User: The target is a helix-turn-helix domain protein from Treponema, possibly a single domain of it: MTNEEIHRYVIEKIRLARISKGLSQLEVCTRGNFSQSFYTHVESGRNQPSLMTIIRIAEVLETNPREFFPESEIKSKSEIKKEIAALLEAL

The starting design is a 90-residue minibinder: SAAEAARDRRDYRIARRLMDLFVFLVAMGADPEELRRMLRRYVRKAERVERRYARRLREGAEDAEELREMRRKLRDEIRQAREMIRRLSQ

Folding the sequences together gives this model.
């Protein structure tokens, strides 16, 4: 994965974790003392958060920040689609 | 039974793995139409598993505490998948 793809992965995981906790973006901003515009732009991908920002977000979401990062082994899109097809058949 | 509990743990792990792979495809810019199709199939399958968990809990599953937690997390996974579908449709 490129650095940009890794950042998009992290942002997607953050957003999904927030939704799982039932929190609005405003609630995250309030609890974490983030500017609304800054946080909104992080989740949209417009702003790339620093590691410290990611850690602060993880604290608000009561989530281990390691869960936001991809595993070290990288597969191609083709390999990922193949694995998805096999797992969907198994499910 | 022990066999049912093992099957349900396996299905839970598969469902969790699938969501991680979908996030990879989103990050890598996969075709949104193809991704939506895969996610919709995931939701259908995951909902079937969730209903099976619910039924086992009603019938007095021996692994009820673990099963209840897996069901809660699976509902979160389904919610996440639906949100991904919604965003890909924009």
């Amino acid at each position: 994965m490129t650095n940009e793809e890794i950042h998009r992965y992290v942002i997607e995981k953050i957003r999904l974790a927030r939704i799982s906790k039932g929190l609005s973006q405003l609630e995250v901003c309030t609890r974490g003392n983030f500017s609304q515009s800054f946080y909104t732009h992080v989740e949209s991908g417009r702003n790339q958060p620093s590691l410290m920002t990611i850690i602060r977000i993880a604290e608000v979401l009561e989530t281990n920040p390691r869960e936001f990062f991809p595993e070290s082994e990288i597969k191609s899109k083709s390999e990922i689609k193949k694995e998805i097809a096999a797992l969907l058949e198994a499910l | 039974s022990a066999a049912e509990a093992a099957r349900d743990r396996r299905d839970y792990r598969i469902a969790r793995r699938l969501m991680d792979l979908f996030v990879f495809l989103v990050a890598m810019g996969a075709d949104p139409e193809e991704l939506r199709r895969m996610l919709r199939r995931y939701v259908r399958k995951a909902e079937r598993v969730e209903r099976r968990y619910a039924r086992r809990l009603r019938e007095g599953a021996e692994d009820a505490e673990e099963l209840r937690e897996m069901r809660r997390k699976l509902r979160d996974e389904i919610r996440q998948a639906r949100e991904m579908i919604r965003r890909l449709s924009q």

Where do they meet?

Reply: Binder helix 1 lies across target R8, Y9, E12 and K13 and a hydrophobic strip formed by target I80, I84, L87, L88 and L91. Helix 2 flanks that strip, while helix 3 reaches target R15, L16, I19 and S20. All structures and binding outcomes here come from computation, not experiment.

User: The best design so far serves as the template for each round. What comes of editing the binder with I to L at position 14, F to V at position 22 and A to E at position 27?

Reply: The variant scores below the template. Binder A27 sits against target R8 and Y9, with a backbone hydrogen bond to R8, whereas E27 only grazes target P65 in a shifted pose. Binder L14 trades target L91 for A90, and V22 still meets target I84. Glutamate may fit poorly in alanine's space, though its effect is not isolated.

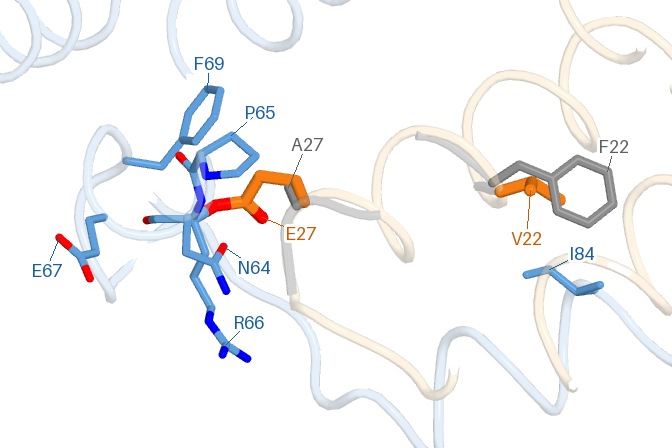
A to E at position 27 and F to V at position 22 near target P65 and I84, with the old binder overlaid on the new pose, old side chains gray, new ones orange and target residues blue. These views use one predicted model apiece and draw its polar contacts as dashes; only those that persist from model to model count as bonds in the text.

User: What about L to K at position 25 and E to Q at position 34?

Reply: This pair underperforms in silico. Binder L25 touches target K77, I80, K81 and I84, but lysine keeps only the isoleucines. Neutral Q34 gives up the salt bridge to target K81, so both edits loosen the hold on that lysine.

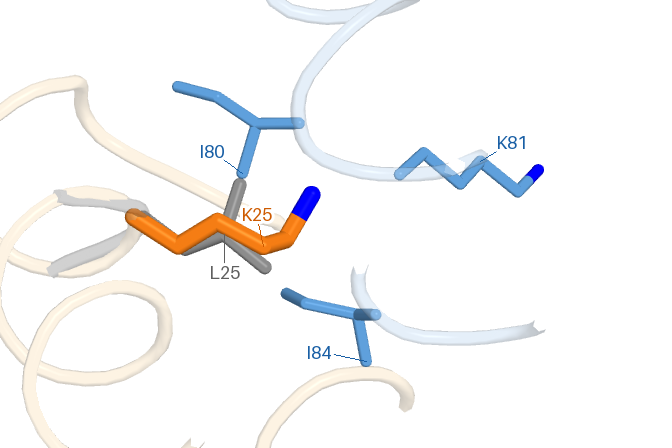
L to K at position 25 near target I80, K81 and I84, old binder overlaid on the new pose.

User: And E to D at position 34 with K to N at position 45?

Reply: It ranks worse. Binder D34 keeps the salt bridge to target K81 but loses the packing. Binder K45 hydrogen-bonds to the backbones of target L88 and L91, while N45 bonds only to L88. The pose also moves, perhaps because both replacements have less reach.

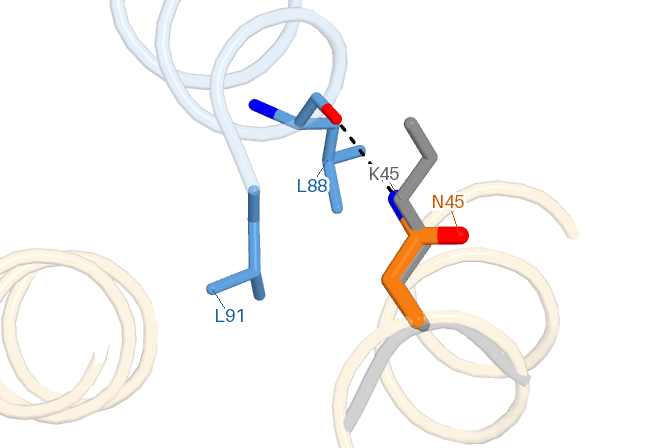
K to N at position 45 near target L88 and L91, old binder overlaid on the new pose.

User: How about F to L at position 22, F to L at position 24, M to R at position 28 and D to S at position 76?

Reply: They are predicted to be tolerated, with no real gain, so the template stays. Binder L24 keeps target I80 but loses M1, Y9 and P70 as the pose shifts. Binder L22 still meets target I84, and S76 has no lasting partner. New hydrogen bonds from binder R28 and R48 to the target backbone may offset the losses.

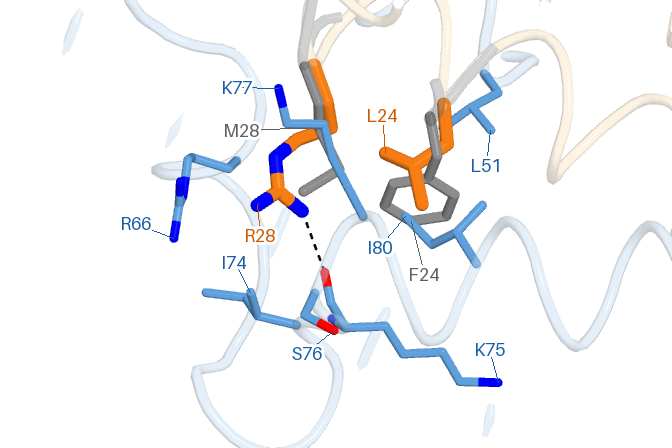
M to R at position 28 and F to L at position 24 near target K75, K77 and I80, old binder overlaid on the new pose.

User: What follows from R to H at position 17, L to V at position 18 and L to S at position 21?

Reply: The result is expected to be a weaker binder. Binder H17 replaces a salt bridge to target E83 with a hydrogen bond. Binder V18 loses target I84, and S21 loses target I80 and E83. The smaller side chains probably cover the hydrophobic strip less well, and the pose changes.

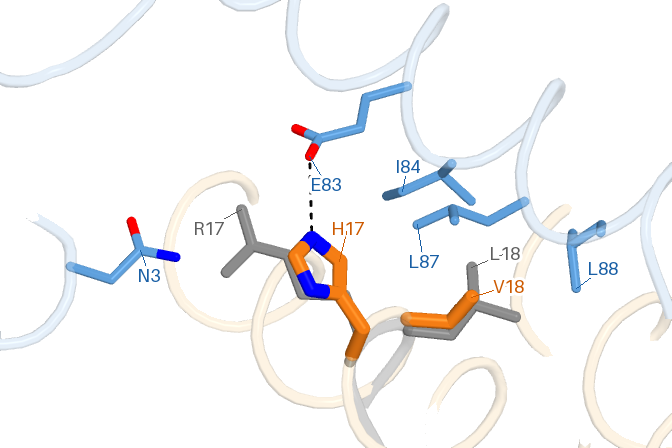
R to H at position 17 and L to V at position 18 near target E83, I84 and L87, old binder overlaid on the new pose.

User: And L to R at position 25, R to E at position 41 and D to V at position 76?

Reply: This set outperforms the template in silico and replaces it. Binder V76 rests against target S20, which aspartate hardly reaches. Binder R25 keeps target I80, K81 and I84, while E41 stays on target L88 but forfeits the salt bridge to E89. Valine's packing may help, but the contacts do not clearly explain the gain.

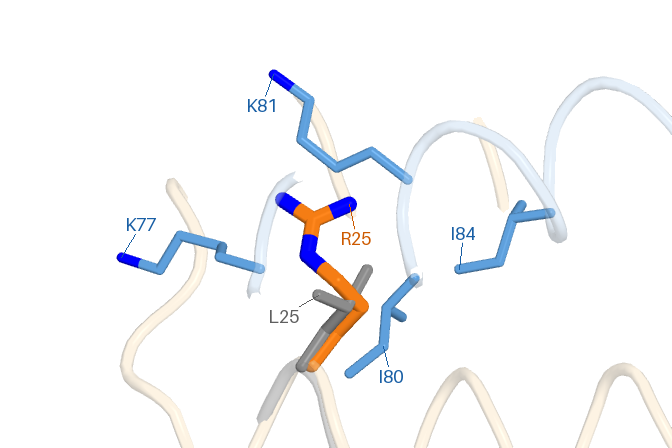
L to R at position 25 among target K77, I80, K81 and I84.

User: What about L to D at position 21 and K to L at position 45?

Reply: The pair is predicted to be severely damaging, and no reliable pose emerges. Binder L21 nestles among target I80, E83 and I84, where aspartate would bring a negative charge beside both hydrophobic groups and another acid. Leucine at binder position 45 also has no side-chain donor for the backbone of target L88.

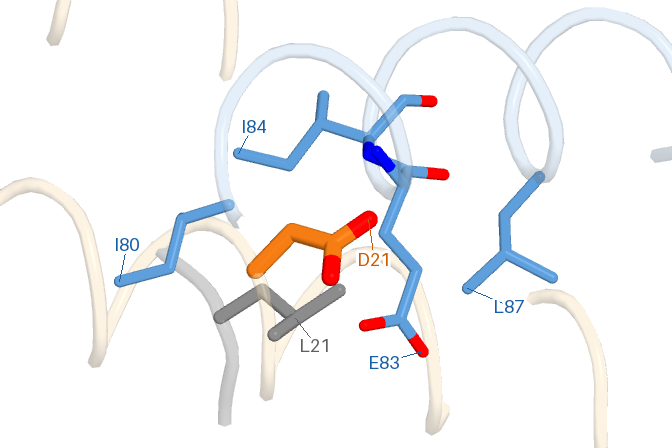
L to D at position 21 near target I80, E83 and I84, variant overlaid on the earlier pose.

User: Take L to A at position 18, A to L at position 27, Y to F at position 42 and V to L at position 76. What happens?

Reply: The variant ranks far worse, and its placement is uncertain. In the template, binder L18 covers target I84, L87 and L88, Y42 meets target L88 and L91, and V76 meets target S20. Shrinking position 18 could leave a gap, and enlarging position 27 could crowd target R8 and Y9.

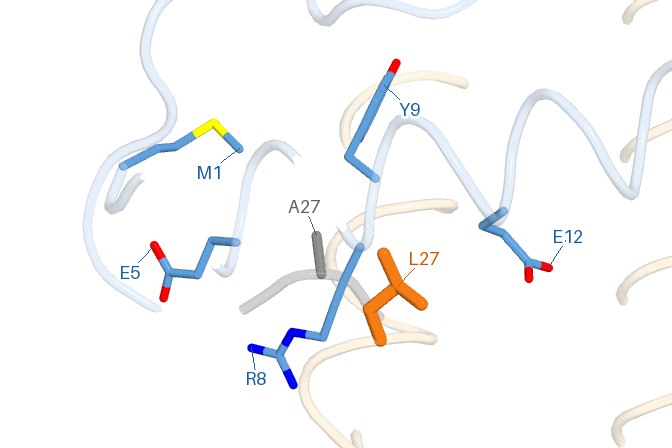
A to L at position 27 beside target E5, R8 and Y9.

User: And L to V at position 18, F to W at position 22, A to Y at position 27 and E to M at position 41?

Reply: This scores far below the template, with no trustworthy pose. Binder position 18 again shrinks while 27 grows, so the same problems may apply. Tryptophan adds bulk by target I84 and methionine removes a charge by target L88, but their effects cannot be separated.

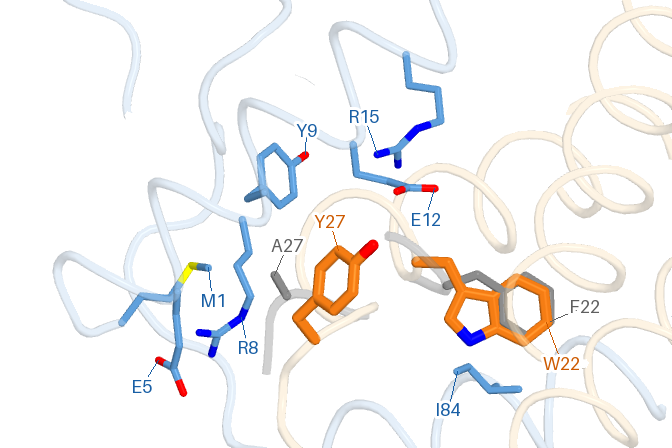
A to Y at position 27 and F to W at position 22 near target R8, Y9 and I84, variant overlaid on the earlier pose.

User: How do M to A at position 28 and E to R at position 41 fare?

Reply: They underperform badly in silico. Binder M28 touches target E5 and K77, whereas A28 merely brushes target R66 in a displaced pose. Binder R41 regains the salt bridge to target E89, yet that does not rescue the design. Losing methionine's long side chain is a plausible cause.

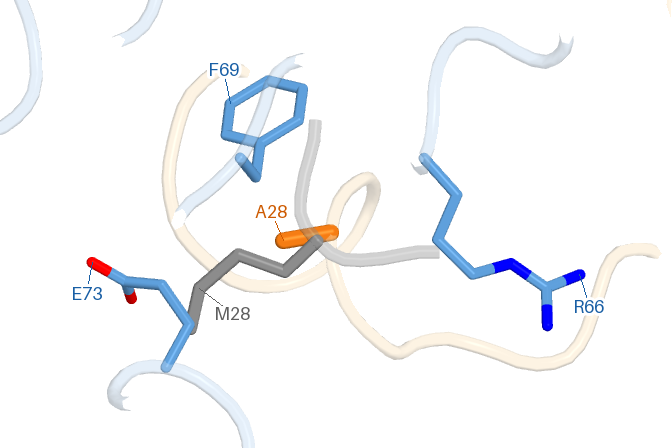
M to A at position 28 near target R66, F69 and E73, old binder overlaid on the new pose.

User: What about V to M at position 23 and K to R at position 45?

Reply: The design ranks worse. Binder M23 keeps target Y9, E12 and K13 and adds L16. Binder R45 adds a salt bridge to target E89 and a hydrogen bond to the backbone of L91. Although binder V76 loses target S20, the contacts leave the decline largely unexplained.

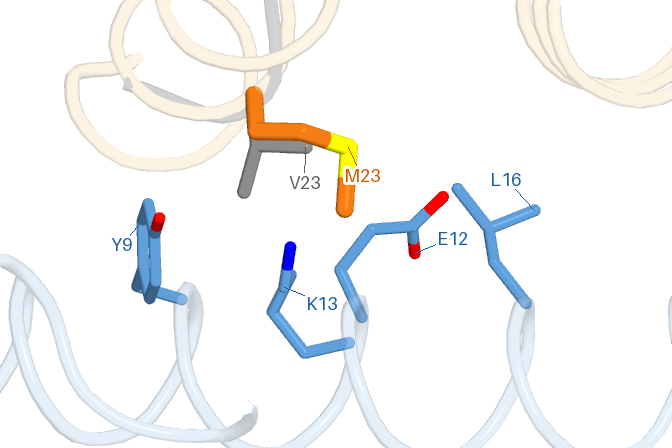
V to M at position 23 among target Y9, E12, K13 and L16.

User: And L to W at position 18 with L to Y at position 21?

Reply: This is expected to be a much weaker binder, and it cannot be placed reliably. Both binder leucines lie against target I84 and its neighbours. Large, rigid rings probably do not fit between these closely packed helices.

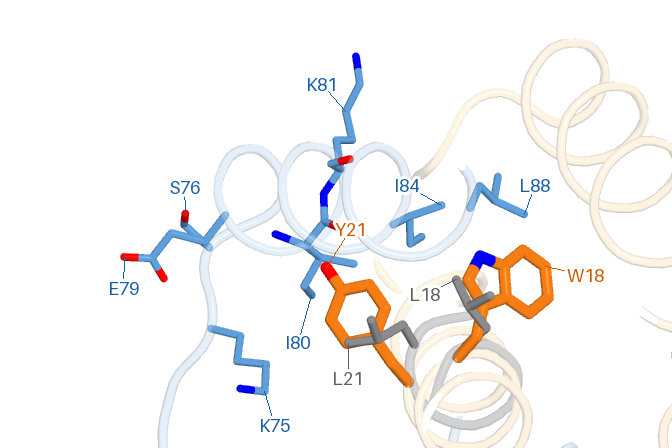
L to Y at position 21 and L to W at position 18 near target I80, I84 and L88, variant overlaid on the earlier pose.

User: What comes of V to I at position 76 and R to Q at position 87?

Reply: The variant scores about level with the template, which is kept. Binder Q87 loses a salt bridge to target E12 but also removes a positive charge beside target R15, and these effects may cancel. Binder I76 has only a glancing contact with target S20.

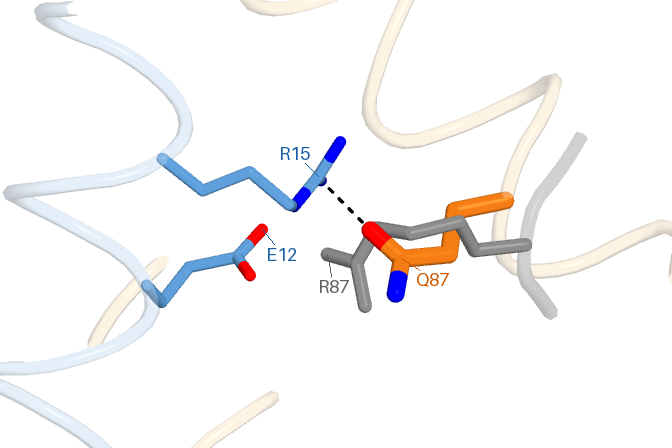
R to Q at position 87 beside target E12 and R15.

User: How about L to G at position 18, E to D at position 34 and R to L at position 48?

Reply: These are predicted to be highly damaging, leaving no dependable pose. Glycine removes the side chain covering target I84, L87 and L88, and tends to destabilize helices. That seems the likeliest cause, though the other edits shorten the partner of target K81 and remove a charge near target L91.

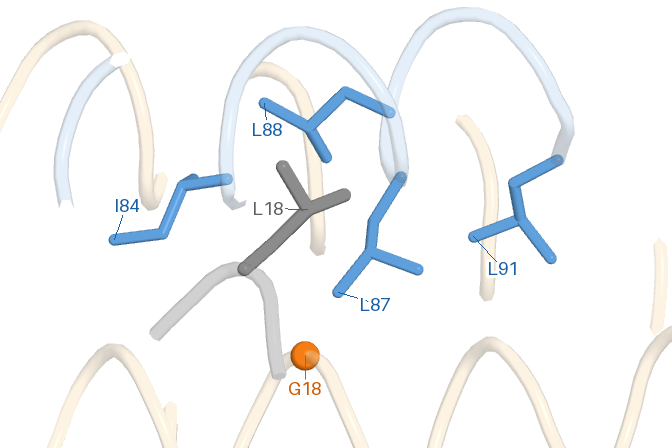
L to G at position 18 facing target I84, L87 and L88.

User: And F to M at position 24 with E to A at position 83?

Reply: This pair scores above the template and is carried forward. Binder M24 keeps target M1, Y9 and I80 while releasing P70, and binder A83 still touches target I19. Binder M28 now reaches target I80 too. A flexible side chain at 24 may let its neighbour settle, and alanine favors helices, but neither edit is tested alone.

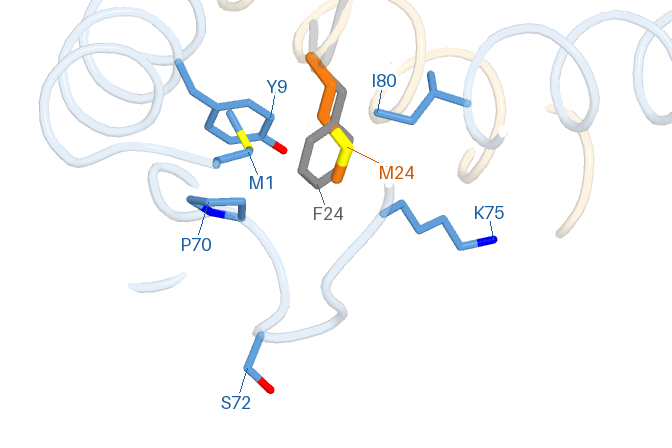
F to M at position 24 among target M1, Y9, P70 and I80.

User: What about R to K at position 16, R to L at position 25, M to E at position 70 and E to F at position 77?

Reply: The set is predicted to be advantageous and becomes the template. Binder R25 by now touches only target I80 and I84, and leucine adds K77 and K81, plausibly suiting their hydrocarbon stems. Binder K45 also recovers its hydrogen bond to target L91. Binder K16, E70 and F77 make no persistent target contact, so any contribution from them is probably indirect.

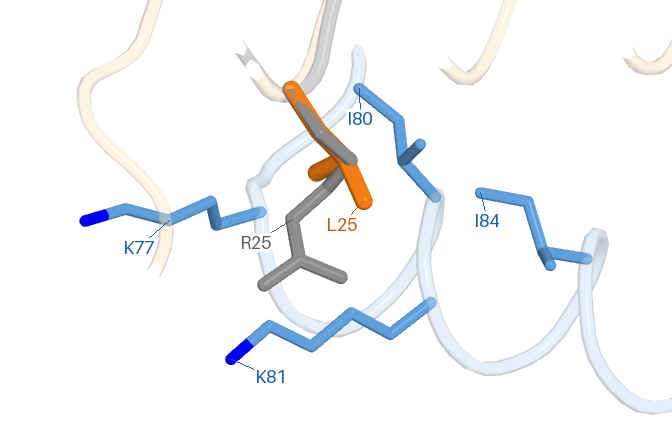
R to L at position 25 among target K77, I80, K81 and I84.

User: And D to E at position 20, L to F at position 21 and E to K at position 41?

Reply: The variant ranks far worse. Binder D20 hydrogen-bonds to target Y9 and pairs with K13, while E20 does neither. Binder F21 adds target L87 and K41 forms a salt bridge with target E89, but binder R17 loses its bridge to target E83. The larger residues at 20 and 21 may upset these polar pairings.

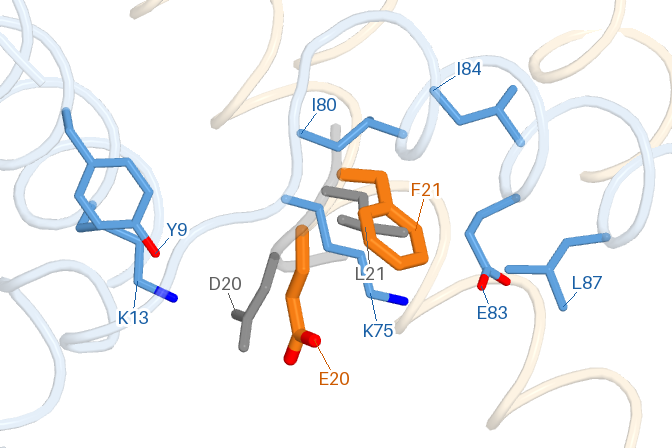
L to F at position 21 and D to E at position 20 near target Y9, K13, E83 and L87.

User: Which design comes out best overall?

Reply: The template from round 16, which ranks far better than the start and has a confidently predicted interface: SAAEAARDRRDYRIAKRLMDLFVMLVAMGADPEELRRMLREYVRKAERVERRYARRLREGAEDAEELREERRKLRVFIRQARAMIRRLSQ

Its new residues are K16, M24, E41, E70, V76, F77 and A83, with position 25 back at leucine.

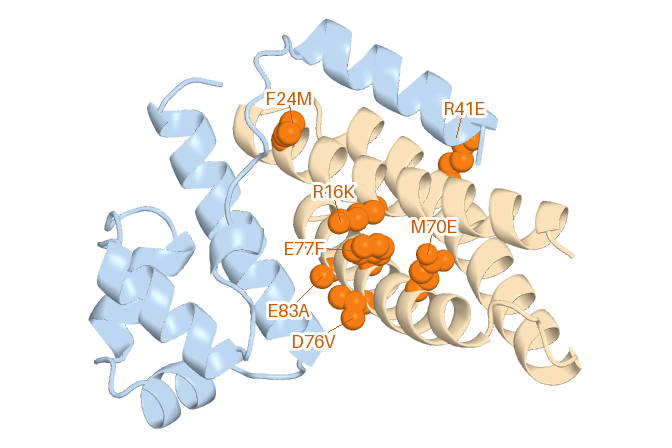
The final complex, with the target pale blue, the binder pale orange and side chains that differ from the start as orange spheres.

User: What does this target want from a binder?

Reply: The predictions favor medium-sized hydrophobic side chains on helix 1: L18, L21 and L25 along the target strip from I80 to L88, and flexible M24 and M28 around target I80. Near target Y9, they favor compact V23 and A27, plus D20 paired with target K13. On helix 2, binder E34 pairs with target K81 and K45 reaches the backbone of target L88 and L91, while helix 3 covers target L16 and I19.

Because edits come in groups, single-position lessons remain inferences. The predictions argue against shrinking or enlarging binder L18 and L21, putting charge at 21, adding bulk at 27 or trimming 28 to alanine. An extra salt bridge is no guarantee either, since every variant that gains one to target E89 ranks worse.